# Side-chain changes in a minibinder against a bacterial DinB-like domain-containing protein

Target sequence: MTPREELLKRLHRAWEAFHESYAGLSDPDLLKAGVTGTWSVKDIIAHVTWWEEEALTHLPVILAGGRPPRYSVTYGGIDAFNARMTELRKDLSLGEVLRQRDLVHGRLVALLETAPEPALAGQTRFRRRLRLDTYGHYPKHTRAIRAWRERRLA

Starting binder sequence: MEEEIKKIAKELRKLFKKYEKARKSLSQRKKRAYDLLGDIFIRAEKEKDPEAKLRLLKAVLAMFKRVSE

The two are predicted to dock like this:
Amino acid sequence: MTPREELLKRLHRAWEAFHESYAGLSDPDLLKAGVTGTWSVKDIIAHVTWWEEEALTHLPVILAGGRPPRYSVTYGGIDAFNARMTELRKDLSLGEVLRQRDLVHGRLVALLETAPEPALAGQTRFRRRLRLDTYGHYPKHTRAIRAWRERRLA
Amino acid sequence: MEEEIKKIAKELRKLFKKYEKARKSLSQRKKRAYDLLGDIFIRAEKEKDPEAKLRLLKAVLAMFKRVSE
Repeated sequence: MTPREELLKRLHRAWEAFHESYAGLSDPDLLKAGVTGTWSVKDIIAHVTWWEEEALTHLPVILAGGRPPRYSVTYGGIDAFNARMTELRKDLSLGEVLRQRDLVHGRLVALLETAPEPALAGQTRFRRRLRLDTYGHYPKHTRAIRAWRERRLA
Repeated sequence: MEEEIKKIAKELRKLFKKYEKARKSLSQRKKRAYDLLGDIFIRAEKEKDPEAKLRLLKAVLAMFKRVSE
């Protein structure tokens, strides 16, 4: 199995698990606050999508030999960044969040399919950033959604 | 460096124009790849730092050639 095939499988597995975690929820349930802190499932989906946007912004820079700006320098840290991005996206409709989810994830897959093989093999900055923004990121939200759904059924 | 930026950007604009003419005959996989590259190209053209702009344009061109093979 090539490095590209391995990464695509990891991305697909983690993405499908994330998608399944909120499968079958009604629109009102997707909008209900309190899944993680004050966030709804809709907020979590938007947050995950925004981190995929971060990957789409910075992975090409890494491919070109550059270094993306540090979040501590630009935003005061990742938590500040996350809070700012959630506020900027609070007015999107559920439909728009879901549309962006599918569009952005498709672009992420296309980036992984087109990236040069040396970026994907071994321990590269590309692989590390991809993992941190995507398939290494989704699982904590998957678990939070599953835990919230279990609490509701009890 | 500004001349190389202009040269690569001009070449990319020609390549994307050819892609748009052929779009209907492309697989969905290739359509997504070319659409991604178009988005990155637009961001590269808006980049104010000339070195960052040149690096992004070179990356887009290399990936475009890979998709076109």

The site on this DinB-like protein is largely helical. One stretch of the target presents L56, T57, P60, V61, L63 and A64. Another presents G106, A110, L111 and T114 and leads into a loop at A115 and P116. Target R4, R107, E113 and E117 add charge to this mostly nonpolar surface, which the 69-residue binder meets with its second and third helices.

All structures and binding outcomes here are computer predictions, with no measurement behind them. Each design is made from, and compared with, the best one so far, called the reference.

## Design 1: L56M

Binder L56, in helix 3, rests against target P60. With methionine in its place, predicted affinity falls, so leucine stays. The new side chain only grazes target P60 and A64, perhaps because a flexible chain settles less firmly on this surface.

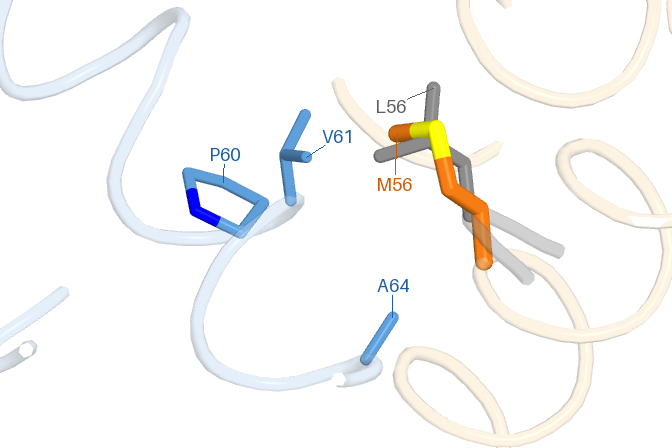
L56M beside target P60, V61 and A64, with the old side chain in gray, the new one in orange and target residues in blue. Here and below, any dashes link polar atoms that lie close in one sampled model; some don't hold up in repeat predictions, and the text doesn't count them.

## Design 2: R55E

Binder R55 lies against target A64 from helix 3, and glutamate reverses its charge. The change is predicted to be deleterious and is dropped. Glutamate still touches A64, so the contacts do not explain the loss.

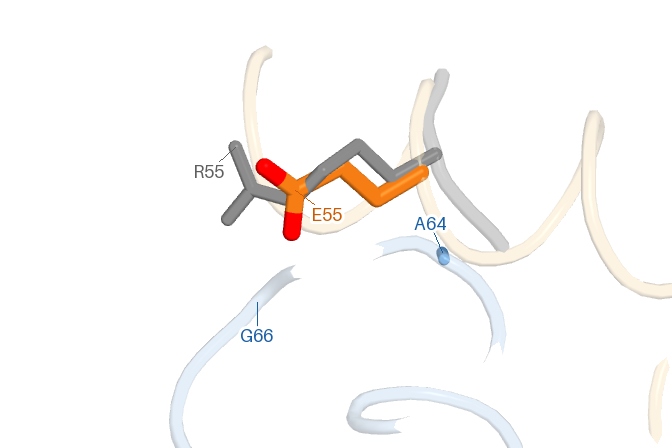
R55E shown with target A64 and G66.

## Design 3: R66E

Glutamate replaces binder R66 in helix 3, which touches target T114 and P116, hydrogen-bonds to the T114 backbone and sits near the like charge of target R4. The modelled interaction gets weaker, and arginine is retained. Glutamate forms a salt bridge with R4 and touches target T114, A115 and P116, but cannot donate the backbone hydrogen bond. What arginine provides apparently outweighs the new charge pairing.

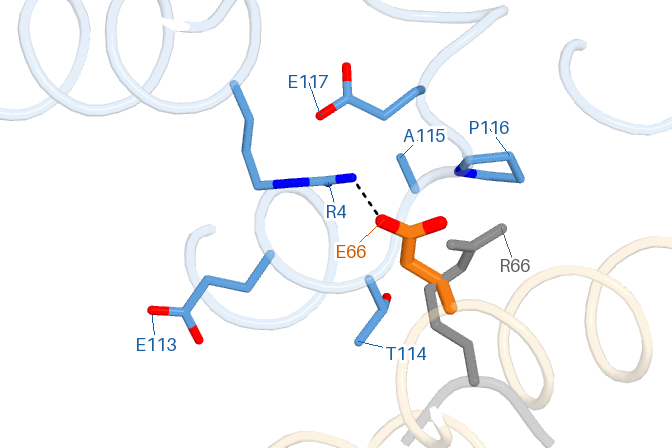
R66E among target R4, T114, A115, P116 and E117.

## Design 4: R55H

Binder R55, in contact with target A64, now becomes histidine. Predicted affinity decreases, leaving the reference as it was. Histidine keeps the contact and adds a hydrogen bond to the A64 backbone, so the cause is unclear. Arginine's length or positive charge may matter, since neither histidine nor glutamate matches them.

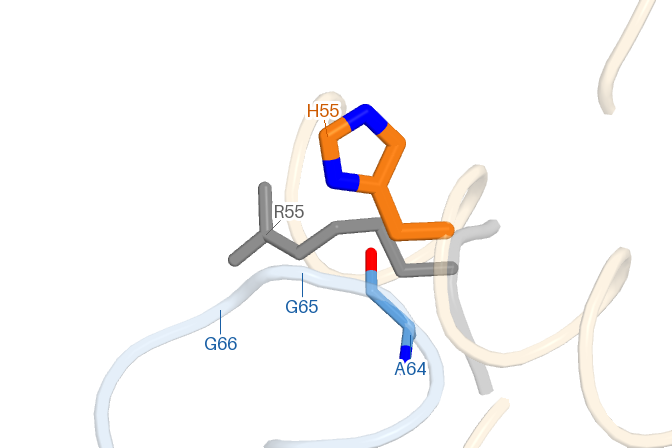
R55H next to target A64, G65 and G66.

## Design 5: I40V

In helix 2, binder I40 leans on target P60, and valine shortens it by one carbon. The predicted effect is strongly negative, so isoleucine remains. The binder can no longer be placed reliably on the target. Isoleucine's reach may be needed to meet the proline ring.

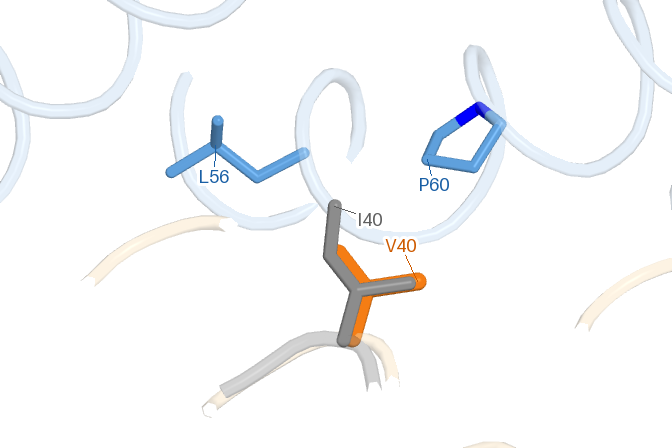
I40V with target L56 and P60.

## Design 6: L36E

Binder L36, in helix 2, covers target A110 and L111 and is changed to glutamate. Predicted affinity falls sharply, and the change is discarded. No dependable bound arrangement emerges. A likely reason is the cost of stripping water from a carboxylate to set it against nonpolar side chains.

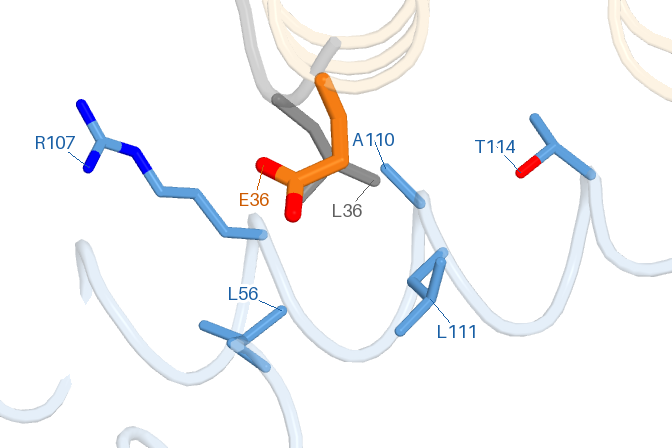
L36E amid target R107, A110, L111 and T114.

## Design 7: A59L

Leucine replaces binder A59, a helix 3 residue that only brushes target P60 and A64. The modelled interaction gets stronger, and this design becomes the reference. Leucine reaches target P60, L63 and P116, probably filling space that alanine leaves open between the helix and the loop. Binder M63 meanwhile loses its contact with target L63.

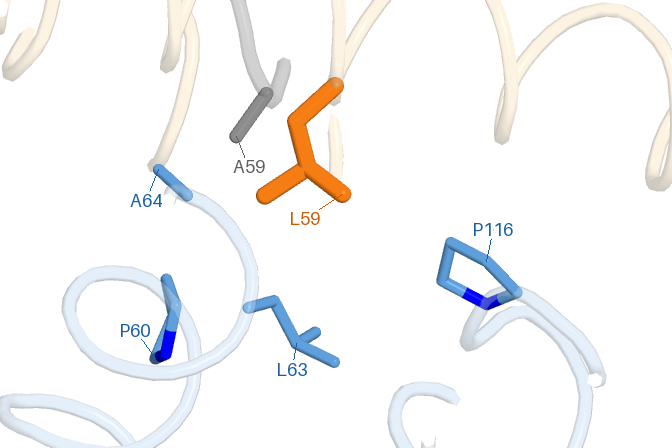
A59L with target P60, L63, A64 and P116.

## Design 8: M63N

Binder M63, in helix 3, now rests on target T114. Changing it to asparagine is predicted to be highly deleterious, and methionine is kept. The variant's position on the target is too uncertain to assign contacts. A short polar amide plausibly cannot stand in for a long nonpolar chain.

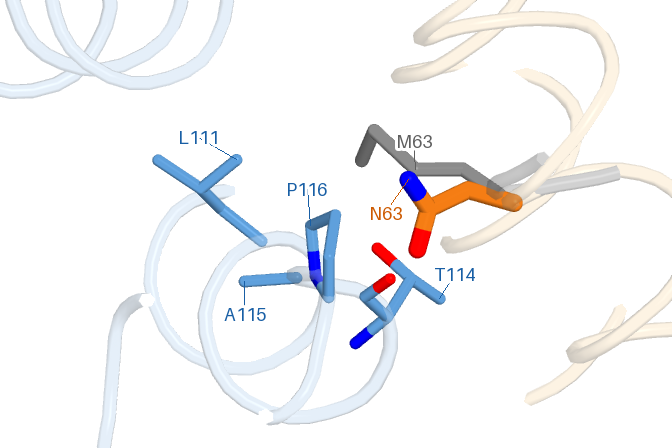
M63N laid onto the earlier design's pose, with target L111, T114, A115 and P116.

## Design 9: V67A

Near the end of helix 3, binder V67 also sits against target T114 and is trimmed to alanine. Predicted affinity rises, so V67A joins A59L in the reference. Alanine makes only faint contact with T114. Reduced contact does not itself explain a gain, but alanine may ease crowding or suit the helix better than β-branched valine.

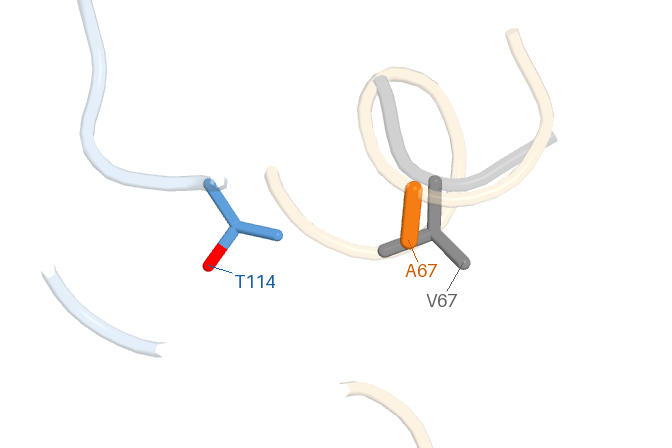
V67A beside target T114.

## Design 10: R66M

In the current reference, binder R66 touches target T114 and the like-charged R4, and forms a salt bridge with target E117. Substituting methionine makes the modelled interaction much weaker, and arginine stays. Only the T114 contact survives. Together with R66E, this suggests that arginine's polar interactions are worth more than any repulsion from R4 costs.

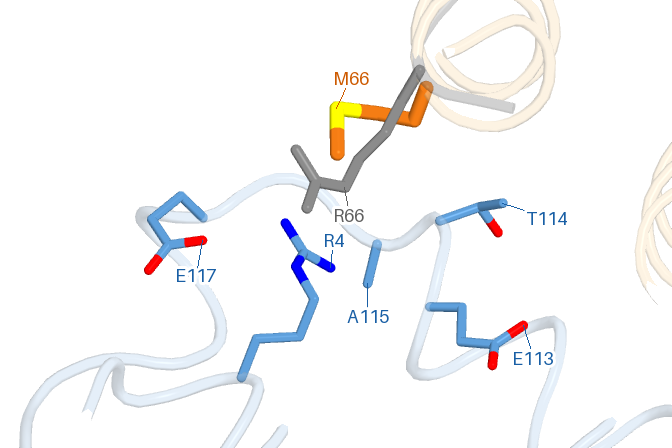
R66M with target R4, T114 and E117.

## Design 11: I40T

Threonine takes the place of binder I40, which bears on target P60. The predicted effect is negative, and the reference stands. Threonine scarcely reaches the proline. Like valine, it retains the β-branch but is shorter, which again points to a need for nonpolar reach.

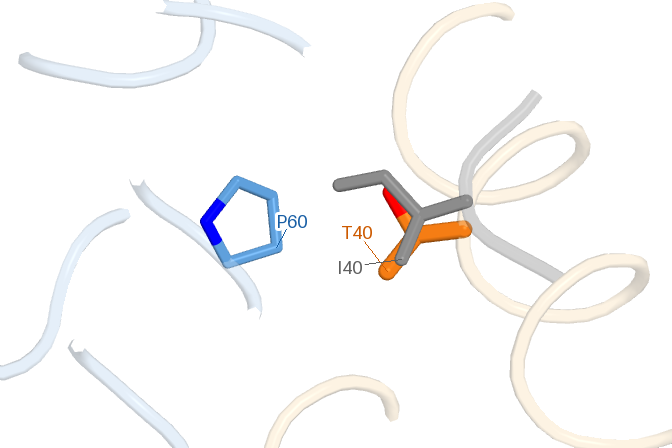
I40T next to target P60.

## Design 12: L36E

Binder L36, still against target A110 and L111, is again changed to glutamate, now alongside A59L and V67A. Predicted affinity decreases steeply, so leucine is retained. Glutamate forms a salt bridge with target R107 and keeps touching L111, but loses A110. The ion pair seems a poor exchange for leucine's hydrophobic fit.

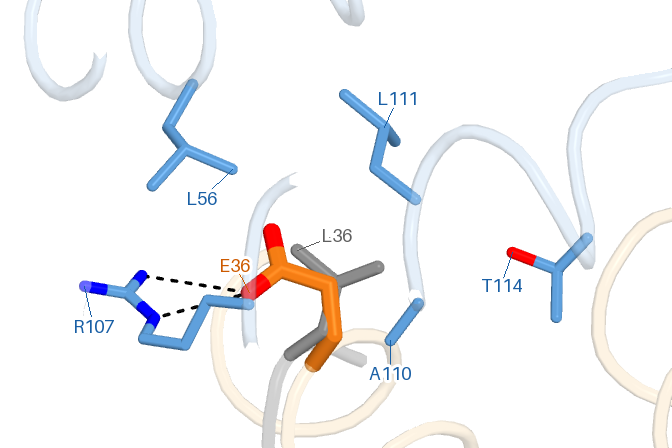
L36E shown with target R107, A110 and L111.

## Design 13: D39S

Binder D39, in helix 2, forms a salt bridge with target R107. Its change to serine is predicted to be neutral and is not carried forward. Serine has no lasting contact with the target, which suggests that the bridge adds little, as is common for ion pairs exposed to water.

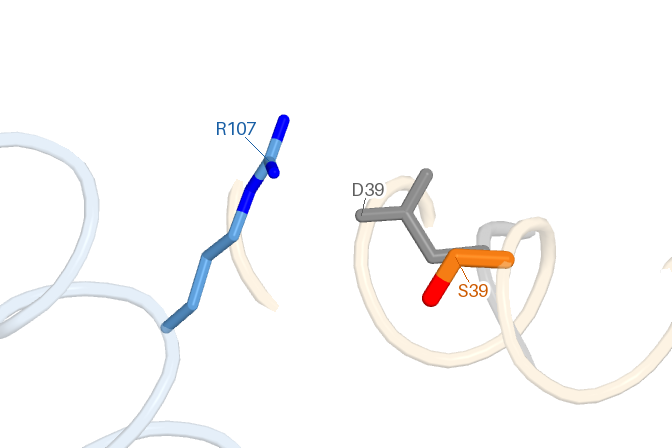
D39S beside target R107.

## Design 14: L56Y

Binder L56, which touches target A64 in this reference, becomes tyrosine. Predicted affinity is about the same, and leucine stays. The ring spreads over target P60, V61 and A64, yet the broader contact brings no clear gain. Leucine and tyrosine may both offer a firmer surface than methionine does.

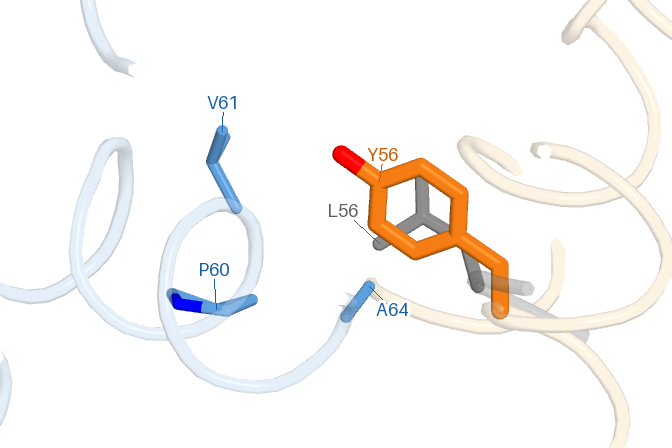
L56Y with target P60, V61 and A64.

## Design 15: R29S

Serine replaces binder R29 in helix 2, which touches target E113 but here lacks the salt bridge it makes in the starting design. The modelled interaction is essentially unchanged, and the reference keeps arginine. Serine hardly meets E113, so this contact appears to contribute little.

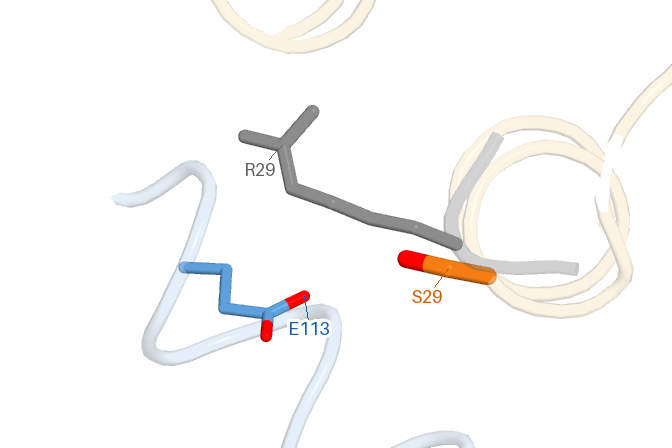
R29S next to target E113.

## Design 16: R32N

Binder R32 lies over target G106 from helix 2 and is changed to asparagine. The predicted effect is positive, and the reference now carries R32N with A59L and V67A. Asparagine touches the same glycine, leaving the gain unexplained by contacts. One possibility is that removing a positive charge near target R107 helps.

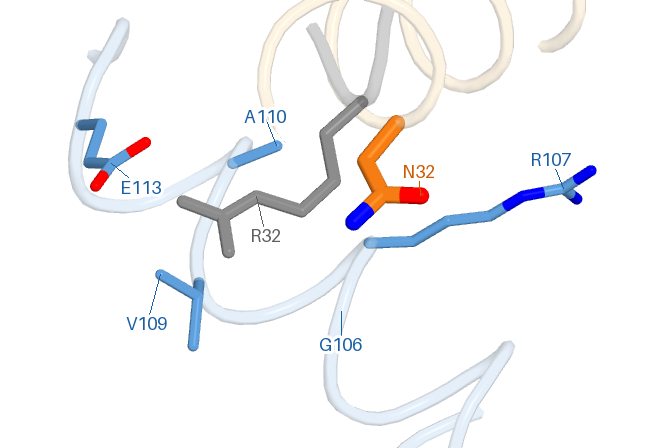
R32N among target G106, R107, V109 and A110.

## Design 17: M63T

Threonine is substituted for binder M63, a neighbour of target T114. Predicted affinity falls a long way, and methionine remains. Threonine still touches T114, but binder L59 loses target P116, and binder R66 trades its packing against target R4 and T114 for a hydrogen bond to the T114 backbone. Methionine may support the surrounding interface in a way that the shorter threonine and asparagine cannot.

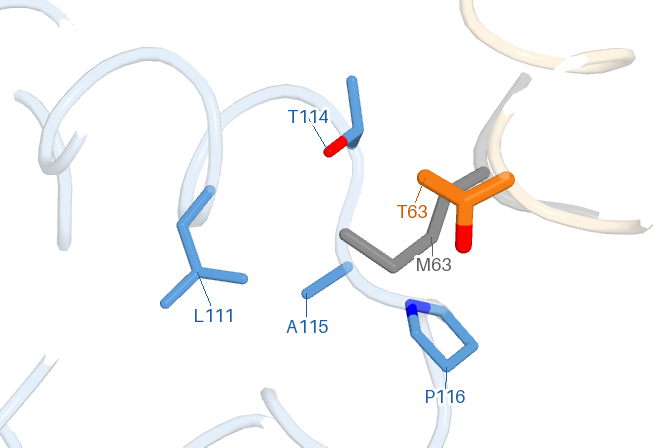
M63T with target L111, T114, A115 and P116.

## Design 18: D35A

Binder D35, in helix 2, only skims target R107 and is replaced by alanine. The predicted effect is negligible, and the change is not kept. Alanine's contact with R107 is similarly marginal, consistent with a position at the fringe of the interface.

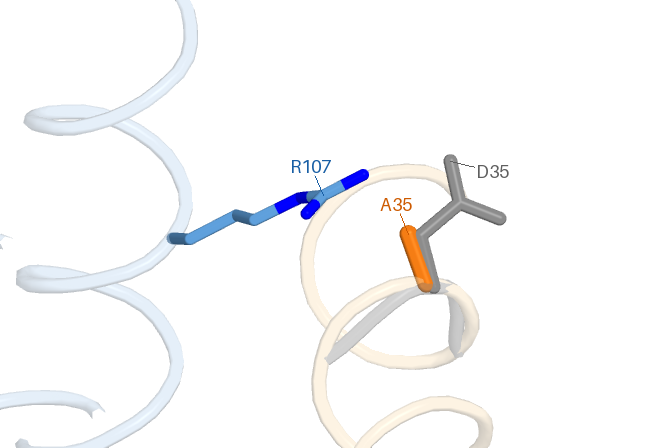
D35A beside target R107.

## The final design: R32N, A59L and V67A

Design 16 is the best overall. Its predicted affinity is far higher than that of the starting design, and its interface is modelled with confidence.

Final binder sequence: MEEEIKKIAKELRKLFKKYEKARKSLSQRKKNAYDLLGDIFIRAEKEKDPEAKLRLLKLVLAMFKRASE

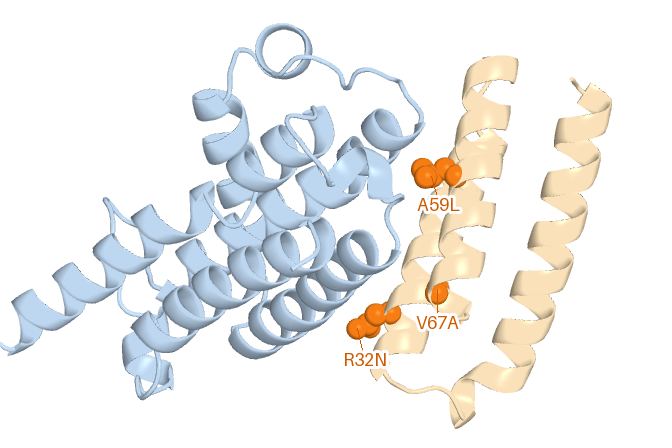
The whole final complex, with the target in pale blue, the binder in pale orange and the side chains that differ from the start as orange spheres.

## What this target wants from a binder

The predictions favor a core of sizeable nonpolar side chains: binder L36 on target A110 and L111, binder I40 on target P60, binder L59 among target P60, L63 and P116, and binder M63 on target T114. They disfavor shortening these residues or making them polar, even where a salt bridge results.

Around that core, they favor arginine at binder positions 55 and 66, asparagine over arginine at 32, and alanine over valine at 67. Binder position 56 accepts leucine or tyrosine more readily than methionine. Binder R43 hydrogen-bonds to the backbone of target L56 and T57, but its importance is untested. Binder positions 29, 35 and 39 each tolerate a small uncharged residue.

The changes to avoid, by these predictions, are a negative charge at binder 36, a shorter side chain at 40 or 63, and the loss of arginine at 55 or 66.